# Side-chain swaps in a nanobody against a Pseudomonas mannose-6-phosphate isomerase

The target is a cupin-superfamily mannose-6-phosphate isomerase from Pseudomonas, possibly a single domain of it.

Target sequence: MPGRVHTHDKHVDSRILLGTLTNLQYAVSEVETGAWPLYEAHYHGDRYLKQTTNLLRKTSTRVDLSAGEPARMLAGDSYRIERHTFHEAVPLPGLTTCTLVCMHSPAPGSIKVVGVDGYPDVLSFERSEHPGHLFLRHI

Starting nanobody, numbered sequentially along the chain: QVQLQESGGGLVQPGGSLRLSCAASGSISINEILGWYRQAPGKQREPVAISYTARDIEYAEPVKGRFTISRDNAQNKVYLQMNSLKPEDTAVYYCWLFYFIRDDDSWGQGTQVTVSS

The two are predicted to dock like this:
């Protein structure tokens, strides 16, 4: 993946069942001299069904990020990411983290990923999991 | 890529103290998660002290009250003060730095700490 910071086209409600997770939300500004390239997800067919071709395409847009306060979540905590909000969720290496995720209330708009320079302009990936599968970065 | 180099390990008697230092080759921002892990022979690498922010610090239960993590962002260094050392603290200690936004983190090569009579 070209970066960890991304959006969802649905609201995401999460509950931490085991371990710990740090969530960080970002205000994002589109600027020509921005530090970070922006990618968009392109799904062929239903993105939750097996064997659809899914692509991340680097756009001509660059962004700057302004981080909010990190929020550390423990088992029993719940949190929500509003649709189209840029965020990343970080588990601690060496500890198992398990989350229950409900994605709902879809709206128009693409899923976006904030990348770093040096990655290909087009990345392919497969989804082989159930609806409710999290974006690759969620864990 | 930021590279990390630990120093300050060594042989110490039980009850002694050591101060580990980790030098980063690039800037450490106030919002990065960082910490110390350790790996004893035959065991998995485990967190010892994690600084989520300057004020949100978590210690592994066996080291609470004995170990203190600190950071010096101006000098790009992370420290672990280890007091009242026990034989059970014998391990290779690793510095760890997580960068928000990027799809990677950084590990040092490790420094050996041996607590023995």
């Amino acid at each position: 993946m070209p970066g960890r910071v991304h959006t969802h086209d649905k609201h995401v409600d999460s509950r931490i069942l085991l371990g710990t997770l740090t969530n960080l939300q970002y205000a994002v500004s589109e600027v020509e001299t921005g530090a970070w390239p922006l990618y968009e997800a392109h799904y062929h067919g239903d993105r939750y069904l097996k064997q659809t071709t899914n692509l991340l395409r680097k756009t001509s847009t660059r962004v700057d990020l302004s981080a909010g306060e990190p929020a550390r979540m423990l088992a029993g905590d719940s949190y929500r990411i509003e649709r189209h909000t840029f965020h990343e969720a970080v588990p601690l290496p060496g500890l198992t983290t398990c989350t229950l995720v409900c994605m709902h209330s879809p709206a128009p708009g693409s899923i976006k990923v904030v990348g770093v320079d040096g990655y290909p302009d087009v990345l392919s990936f497969e989804r082989s999991e159930h609806p409710g599968h999290l974006f690759l970065r969620h864990i | 890529q930021v590279q990390l180099q630990e120093s300050g390990g060594g042989l110490v008697q039980p009850g002694g103290s050591l101060r580990l230092s980790c030098a980063a080759s690039g800037s450490i921002s106030i919002n990065e998660i960082l910490g110390w892990y350790r790996q004893a022979p035959g065991k998995q690498r485990e967190p010892v002290a994690i600084s989520y922010t300057a004020r949100d610090i978590e210690y592994a239960e066996p080291v609470k009250g004995r170990f203190t993590i600190s950071r010096d962002n101006a000098q790009n260094k992370v420290y672990l003060q280890m007091n009242s050392l026990k034989p059970e603290d014998t391990a290779v200690y690793y510095c760890w730095l997580f960068y928000f936004i990027r799809d990677d983190d950084s590990w040092g090569q490790g420094t050996q700490v041996t607590v023995s009579s």

All structures and binding effects here were predicted from computer models, and none was measured.

## Ile30Arg and Ile101Ala

The first candidate combined Ile30Arg in CDR1 with Ile101Ala in CDR3, and computed binding went up. Arg30 formed a salt bridge with target Glu69, where isoleucine had made no steady contact. The smaller Ala101 gave up target Arg4, Val5 and Leu65 but still packed against Tyr26 and Trp36. Its backbone kept a hydrogen bond to target Glu88 and added one to Tyr26. Either swap could account for the gain, and both entered the current lead.

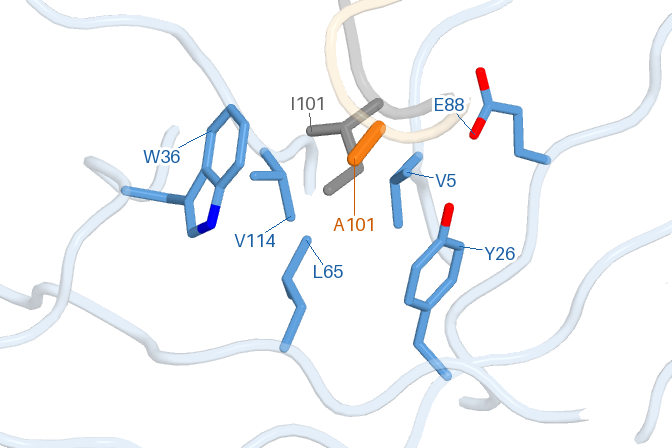
Ile101Ala near target Tyr26, Trp36 and Glu88, with the old side chain gray, the new one orange and target residues blue. In every panel, a dashed line is a polar contact in that particular model; the discussion ignores those that don't recur across predictions.

## Asp56Tyr, Ala101Thr and Asp105Glu

Asp56Tyr in CDR2, with Ala101Thr and Asp105Glu in CDR3, was predicted to be severely damaging. The complex could not be modelled reliably, so the cause was uncertain. Tyrosine removed the charge behind Asp56's salt bridge to target Arg72, a plausible cost. Binder Ala101 had rested against target Tyr26 and Trp36, while Asp105 had only grazed Pro93.

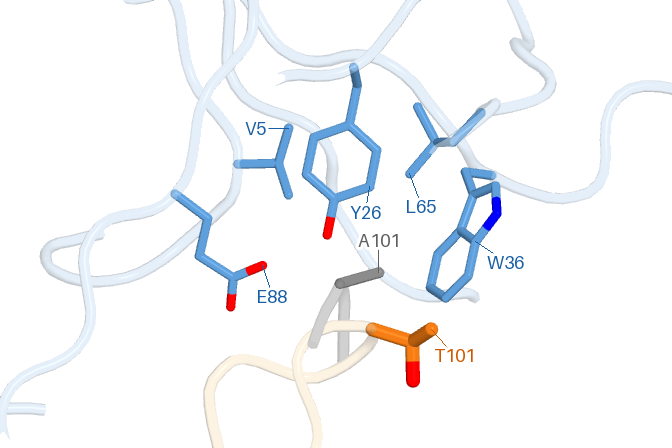
Ala101Thr, overlaid on the lead's pose, near target Tyr26, Trp36 and Glu88.

## Arg30Asn and Phe100Glu

Computed binding fell steeply with Arg30Asn and Phe100Glu, and no dependable pose emerged. Binder Phe100 had covered target Thr22, Leu24, Pro70, Glu88 and Val90. Glutamate would put a negative charge on this largely nonpolar patch, beside the like charge of Glu88. Asn30 also could not keep the salt bridge to target Glu69.

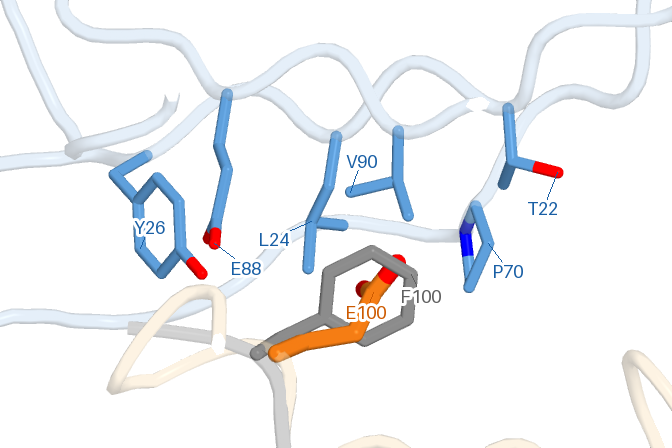
Phe100Glu, overlaid on the lead's pose, among target Leu24, Glu88 and Val90.

## Trp96Leu and Asp103Gln

The CDR3 pair Trp96Leu and Asp103Gln was expected to reduce affinity greatly. Tryptophan's broad ring had spanned target Leu92 and Pro93, whereas leucine reached only Pro93. Gln103 removed a negative charge near target Glu88 and hydrogen-bonded to Met1 and Arg4, but binder Ala101 lost its bond to Tyr26. The new polar contacts apparently could not make up for these losses.

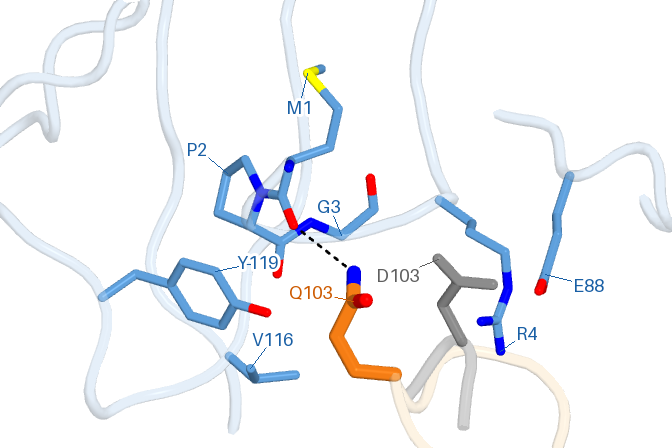
Asp103Gln near target Met1, Arg4 and Tyr119.

## Asn31Leu, Glu58Met and Phe98Tyr

A candidate with one swap in each CDR, Asn31Leu, Glu58Met and Phe98Tyr, outperformed the current lead in silico. Tyr98 kept phenylalanine's packing on target Val90 and added hydrogen bonds to Arg4 and Glu88, as its hydroxyl suits a place where nonpolar and charged surfaces meet. Met58 traded a salt bridge with target Arg72 for hydrophobic contact with Leu92. Leu31 settled against target Pro70, where asparagine had merely brushed Ala67. Their separate contributions were unknown, and all three were carried forward.

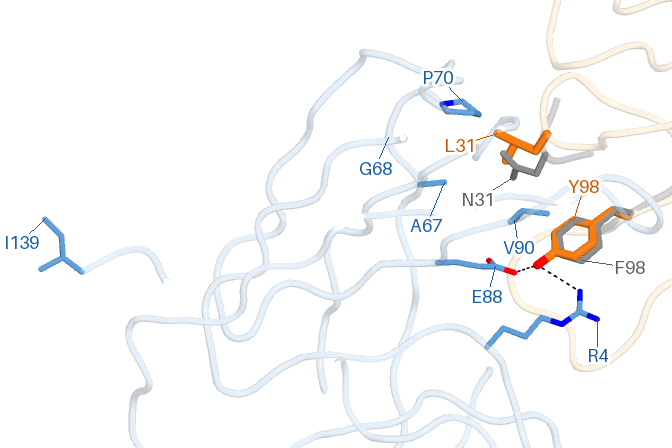
Phe98Tyr and Asn31Leu with target Arg4, Pro70, Glu88 and Val90.

## Arg102Gln and Asp105Glu

Arg102Gln and Asp105Glu, both in CDR3, were predicted to impair binding. In the current lead, Asp105 formed a salt bridge with target Arg4. Glutamate has the same charge but is longer, and it only skimmed target Pro93. Gln102 made a backbone hydrogen bond to Arg4 in place of arginine's glancing contacts, which perhaps did not repay the lost bridge.

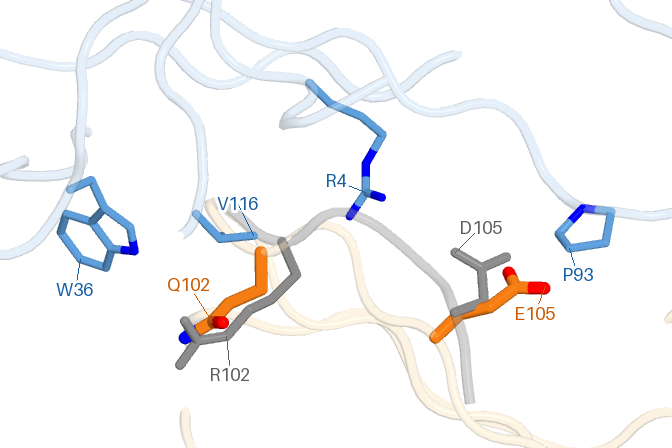
Arg102Gln and Asp105Glu near target Arg4, Trp36 and Pro93.

## Asp56Leu and Met58Leu

With Asp56Leu and Met58Leu in CDR2, the candidate underperformed badly in silico. Both leucines lay against target Arg72, but neither could pair with its charge as Asp56 had. Leu58 also left target Leu92, which methionine had reached. Hydrophobic contact seemed a poor substitute for the remaining salt bridge to Arg72.

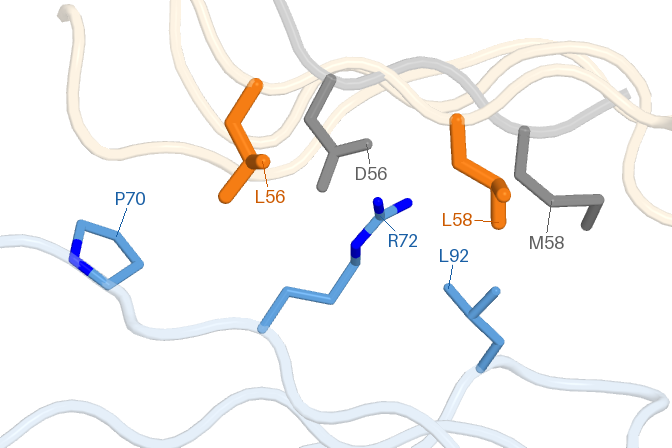
Asp56Leu and Met58Leu beside target Arg72 and Leu92.

## Asp103Asn and Asp105His

Computed binding went down with Asp103Asn and Asp105His. Binder Asp103 had touched target Val116 and hydrogen-bonded to Tyr119, while asparagine bonded to Arg4 instead. His105 found no stable partner, so the salt bridge to target Arg4 disappeared. Removing both acidic groups may have weakened CDR3's attraction to that arginine.

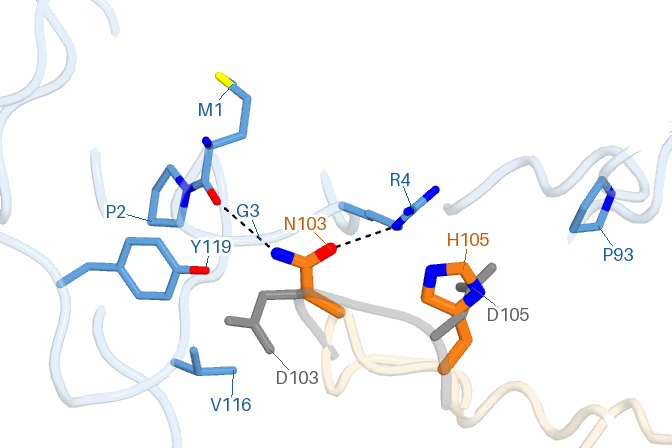
Asp103Asn and Asp105His near target Arg4, Val116 and Tyr119.

## Arg30Leu, Leu31Asn and Arg102Ala

Together, Arg30Leu, Leu31Asn and Arg102Ala were expected to reduce affinity. Arg30 no longer had a steady partner in the current lead, and leucine found none either. The restored Asn31 touched target Ala67 rather than Pro70, and Ala102 made a backbone hydrogen bond to Arg4. The more telling change may have been indirect: binder Phe100 moved off target Leu24, Glu88 and Val90 and onto Tyr26.

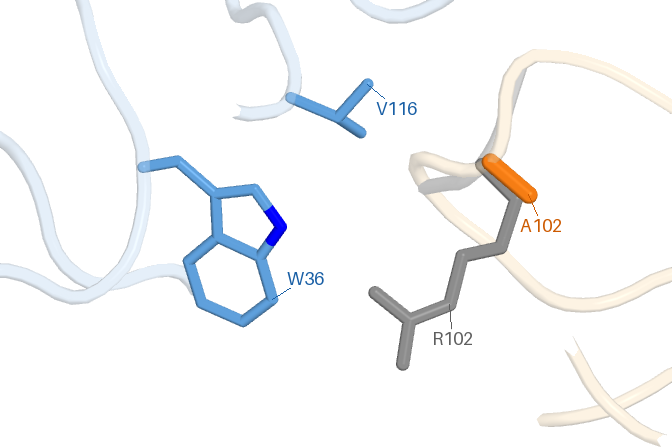
Arg102Ala near target Trp36 and Val116.

## Trp96Phe and Tyr98Glu

Trp96Phe with Tyr98Glu was predicted to be highly damaging, and the model could not place the nanobody with confidence. Phenylalanine offered less surface than tryptophan for target Leu92 and Pro93. Glu98 removed the ring that had lain on target Val90 and would bring a negative charge toward Glu88, tyrosine's hydrogen-bond partner. Either change could have unsettled the interface.

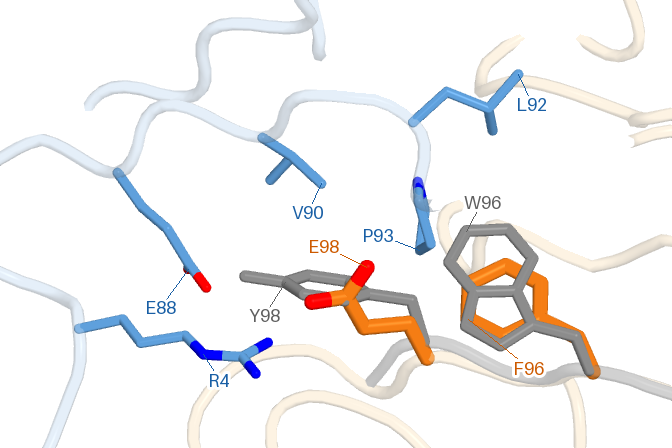
Tyr98Glu and Trp96Phe, overlaid on the lead's pose, with target Glu88, Val90, Leu92 and Pro93.

## Tyr52Pro and Asp105Glu

Pairing Tyr52Pro in CDR2 with Asp105Glu sent computed binding sharply down and left no trustworthy pose. Tyr52 had packed against target Arg72. Proline lacks both an aromatic ring and a backbone NH, so it may have distorted CDR2 as well as removing that contact. Glu105 again put the salt bridge to target Arg4 at risk.

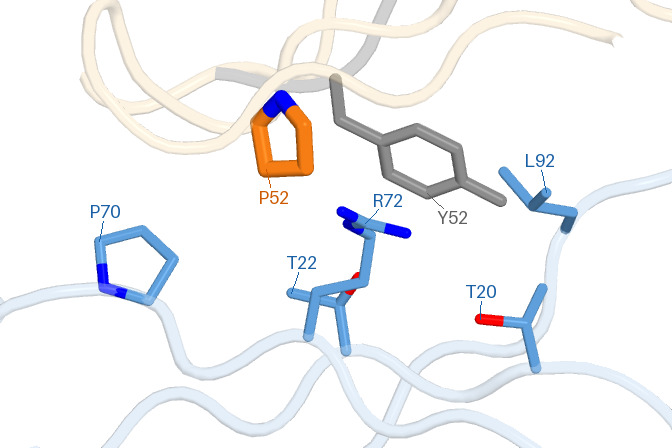
Tyr52Pro near target Thr22, Arg72 and Leu92.

## Thr53Met and Phe100Trp

Thr53Met in CDR2 and Phe100Trp in CDR3 were predicted to impair binding severely. No convincing complex was obtained, so any explanation was tentative. Thr53 had made no lasting contact, whereas Phe100 had sat on target Leu24, Glu88 and Val90. Tryptophan's larger ring system may not have fitted there, although methionine could also have been responsible.

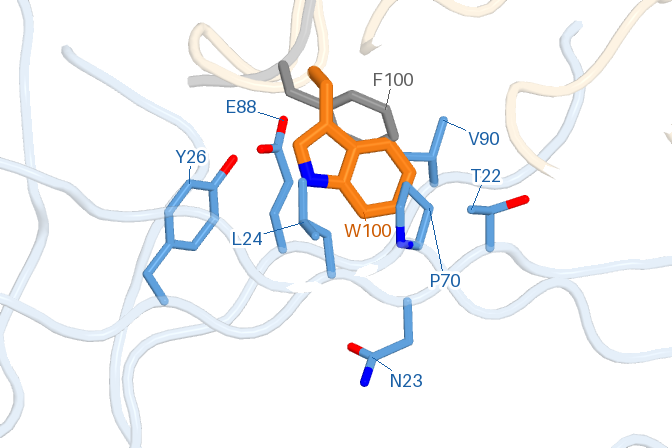
Phe100Trp, overlaid on the lead's pose, among target Leu24, Tyr26, Glu88 and Val90.

## Tyr52Phe and Asp103Gly

Tyr52Phe and Asp103Gly were expected to enhance affinity. Phe52 stayed on target Arg72 and also packed against Leu92, a nonpolar neighbor that may suit a ring without a hydroxyl. Gly103 surrendered aspartate's contacts with target Val116 and Tyr119 and only brushed Arg4 and Glu88. Its flexibility may have helped CDR3 settle, as binder Phe100 regained target Thr22.

Binder Leu31 lost target Pro70 and Asp105 lost its bridge to Arg4, so neither contact appeared essential. Both swaps joined the current lead.

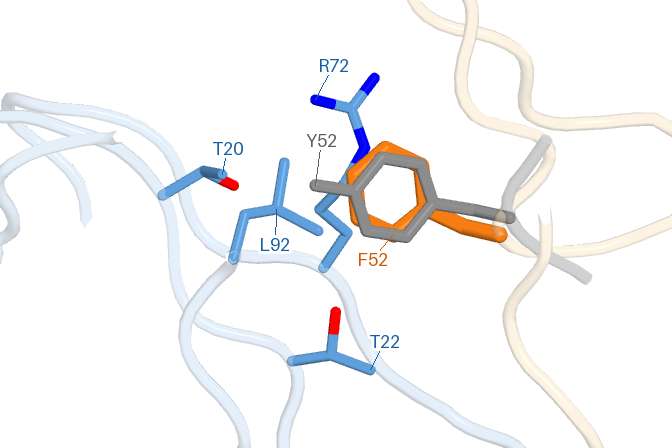
Tyr52Phe with target Thr22, Arg72 and Leu92.

## Ile57Leu, Phe100Leu and Arg102Tyr

The combination of Ile57Leu, Phe100Leu and Arg102Tyr underperformed by a wide margin in silico. Phe100 had spanned target Thr22, Leu24, Pro70 and Val90, but leucine held only Leu24, and neighboring Ala101 lost its hold on target Tyr26. Tyr102 kept arginine's contact with target Trp36 and added Val116. Binder position 57, in CDR2, grazed target Arg72 with either side chain.

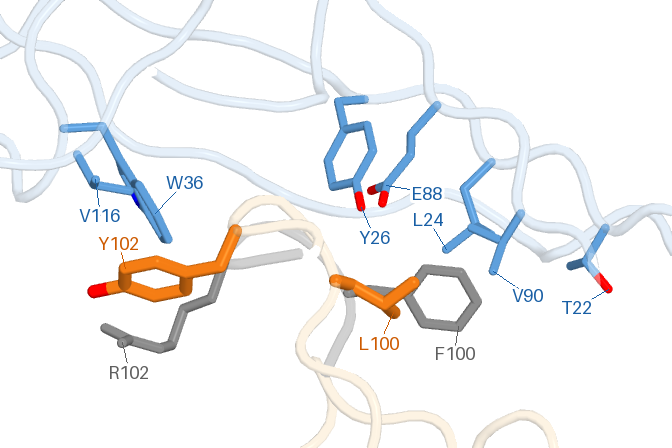
Phe100Leu and Arg102Tyr near target Leu24, Trp36, Val90 and Val116.

## Phe100Leu and Arg102Tyr

Without the swap at position 57, Phe100Leu and Arg102Tyr were still predicted to be very damaging. Leu100 again reached only target Leu24, and binder Ala101 and Ile33 again lost target Tyr26 and Thr22, respectively. The two CDR3 swaps were therefore enough to produce a large computed loss.

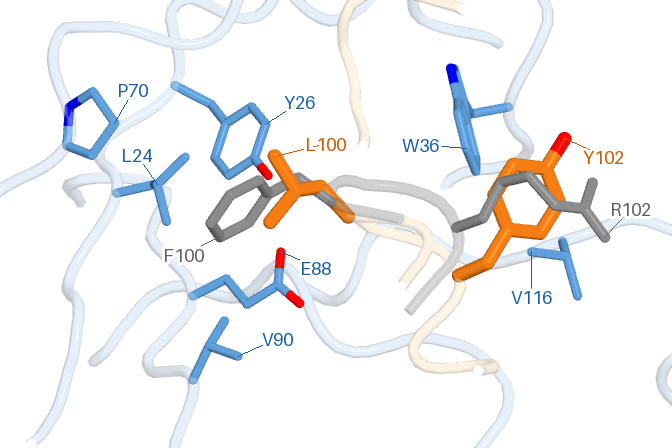
Phe100Leu and Arg102Tyr with target Leu24, Tyr26, Trp36 and Val116.

## Ile57Leu and Phe100Leu

For Ile57Leu with Phe100Leu, computed binding went down, though less steeply. Leu100 showed the same reduced footprint, and binder Ala101 gained a backbone hydrogen bond with target Arg4 while losing Tyr26. This candidate differed from the triple swap only in keeping Arg102, suggesting that Tyr102 had deepened the loss despite its extra contact.

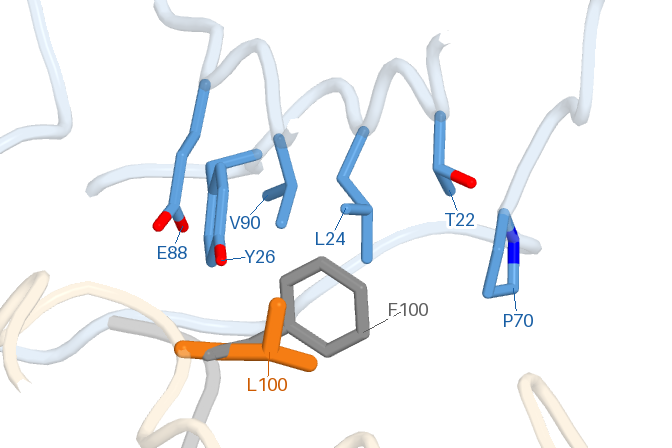
Phe100Leu among target Thr22, Leu24, Pro70 and Val90.

## Tyr98Asp and Phe100Leu

Tyr98Asp alongside Phe100Leu was predicted to impair binding. Asp98 formed a salt bridge with target Arg4 but gave up tyrosine's hydrogen bond to Glu88 and its packing on Glu88 and Val90. With Leu100 confined to target Leu24, neither position covered Val90, and the new bridge apparently did not compensate.

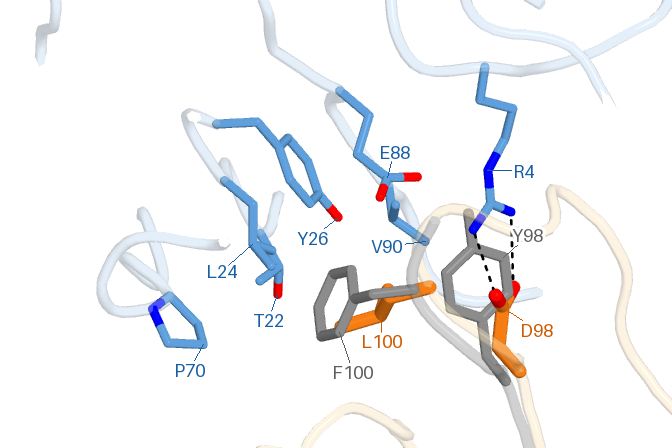
Phe100Leu and Tyr98Asp near target Arg4, Leu24, Glu88 and Val90.

## Tyr99Lys and Phe100Leu

The CDR3 neighbors Tyr99Lys and Phe100Leu were expected to reduce affinity. Tyr99 had only just reached target Glu88, and lysine made no steady contact despite its complementary charge. Leu100 once more held only target Leu24, and binder Ala101 lost its bond to Tyr26. Phe100Leu was never tried alone, but its presence in each of these losses pointed to the missing ring as a shared cause.

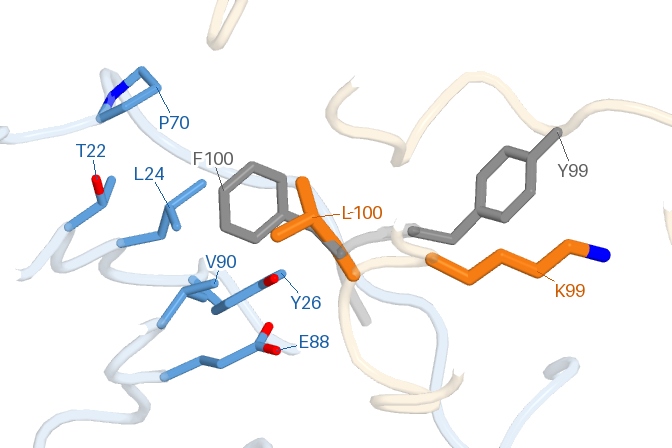
Phe100Leu and Tyr99Lys near target Leu24, Tyr26 and Glu88.

## The resulting design

The best design carried Ile30Arg, Asn31Leu, Tyr52Phe, Glu58Met, Phe98Tyr, Ile101Ala and Asp103Gly. It far outperformed the starting nanobody in silico, and its interface was modelled with confidence.

Its sequence: QVQLQESGGGLVQPGGSLRLSCAASGSISRLEILGWYRQAPGKQREPVAISFTARDIMYAEPVKGRFTISRDNAQNKVYLQMNSLKPEDTAVYYCWLYYFARGDDSWGQGTQVTVSS

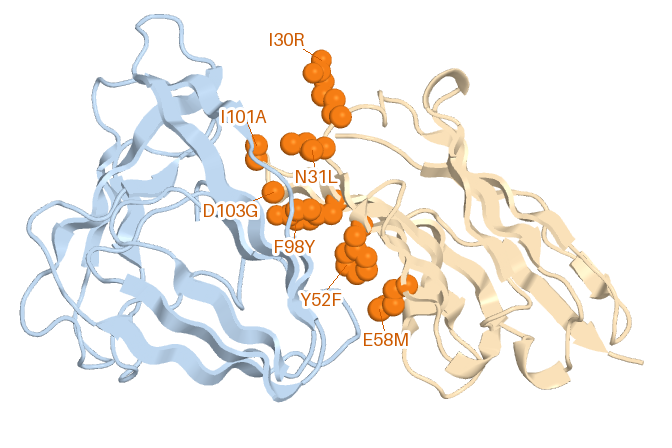
The whole final complex, with the target pale blue, the binder pale orange and side chains that differ from the start as orange spheres.

## What this target wants from a binder

The predictions favored aromatic side chains in CDR3, matched in size to the target's surface. Binder Phe100 covered target Thr22, Leu24, Pro70 and Val90, while Tyr98 packed on Val90 and hydrogen-bonded to Glu88. Binder Trp96 lay across the target's Leu92 and Pro93, with framework Tyr37 and Trp107 also meeting Pro93. Alanine sufficed at binder position 101, against target Tyr26 and Trp36, and glycine was accommodated at 103.

In CDR2, the models favored an acidic Asp56 opposite target Arg72, a Phe52 ring against Arg72 and Leu92, and nonpolar Ile50 and Met58 on Leu92. The contacts made by binder Arg30 and Leu31 did not persist, so those positions seemed less central.

The predictions argued against shrinking Trp96, placing acids at binder positions 98 or 100, replacing Phe100 with leucine or tryptophan, and removing the charge at 56. Proline at 52, tyrosine at 102 and glutamate at 105 also appeared only in candidates with lower computed binding. Because swaps came in groups, these preferences were inferences, best supported where several candidates agreed.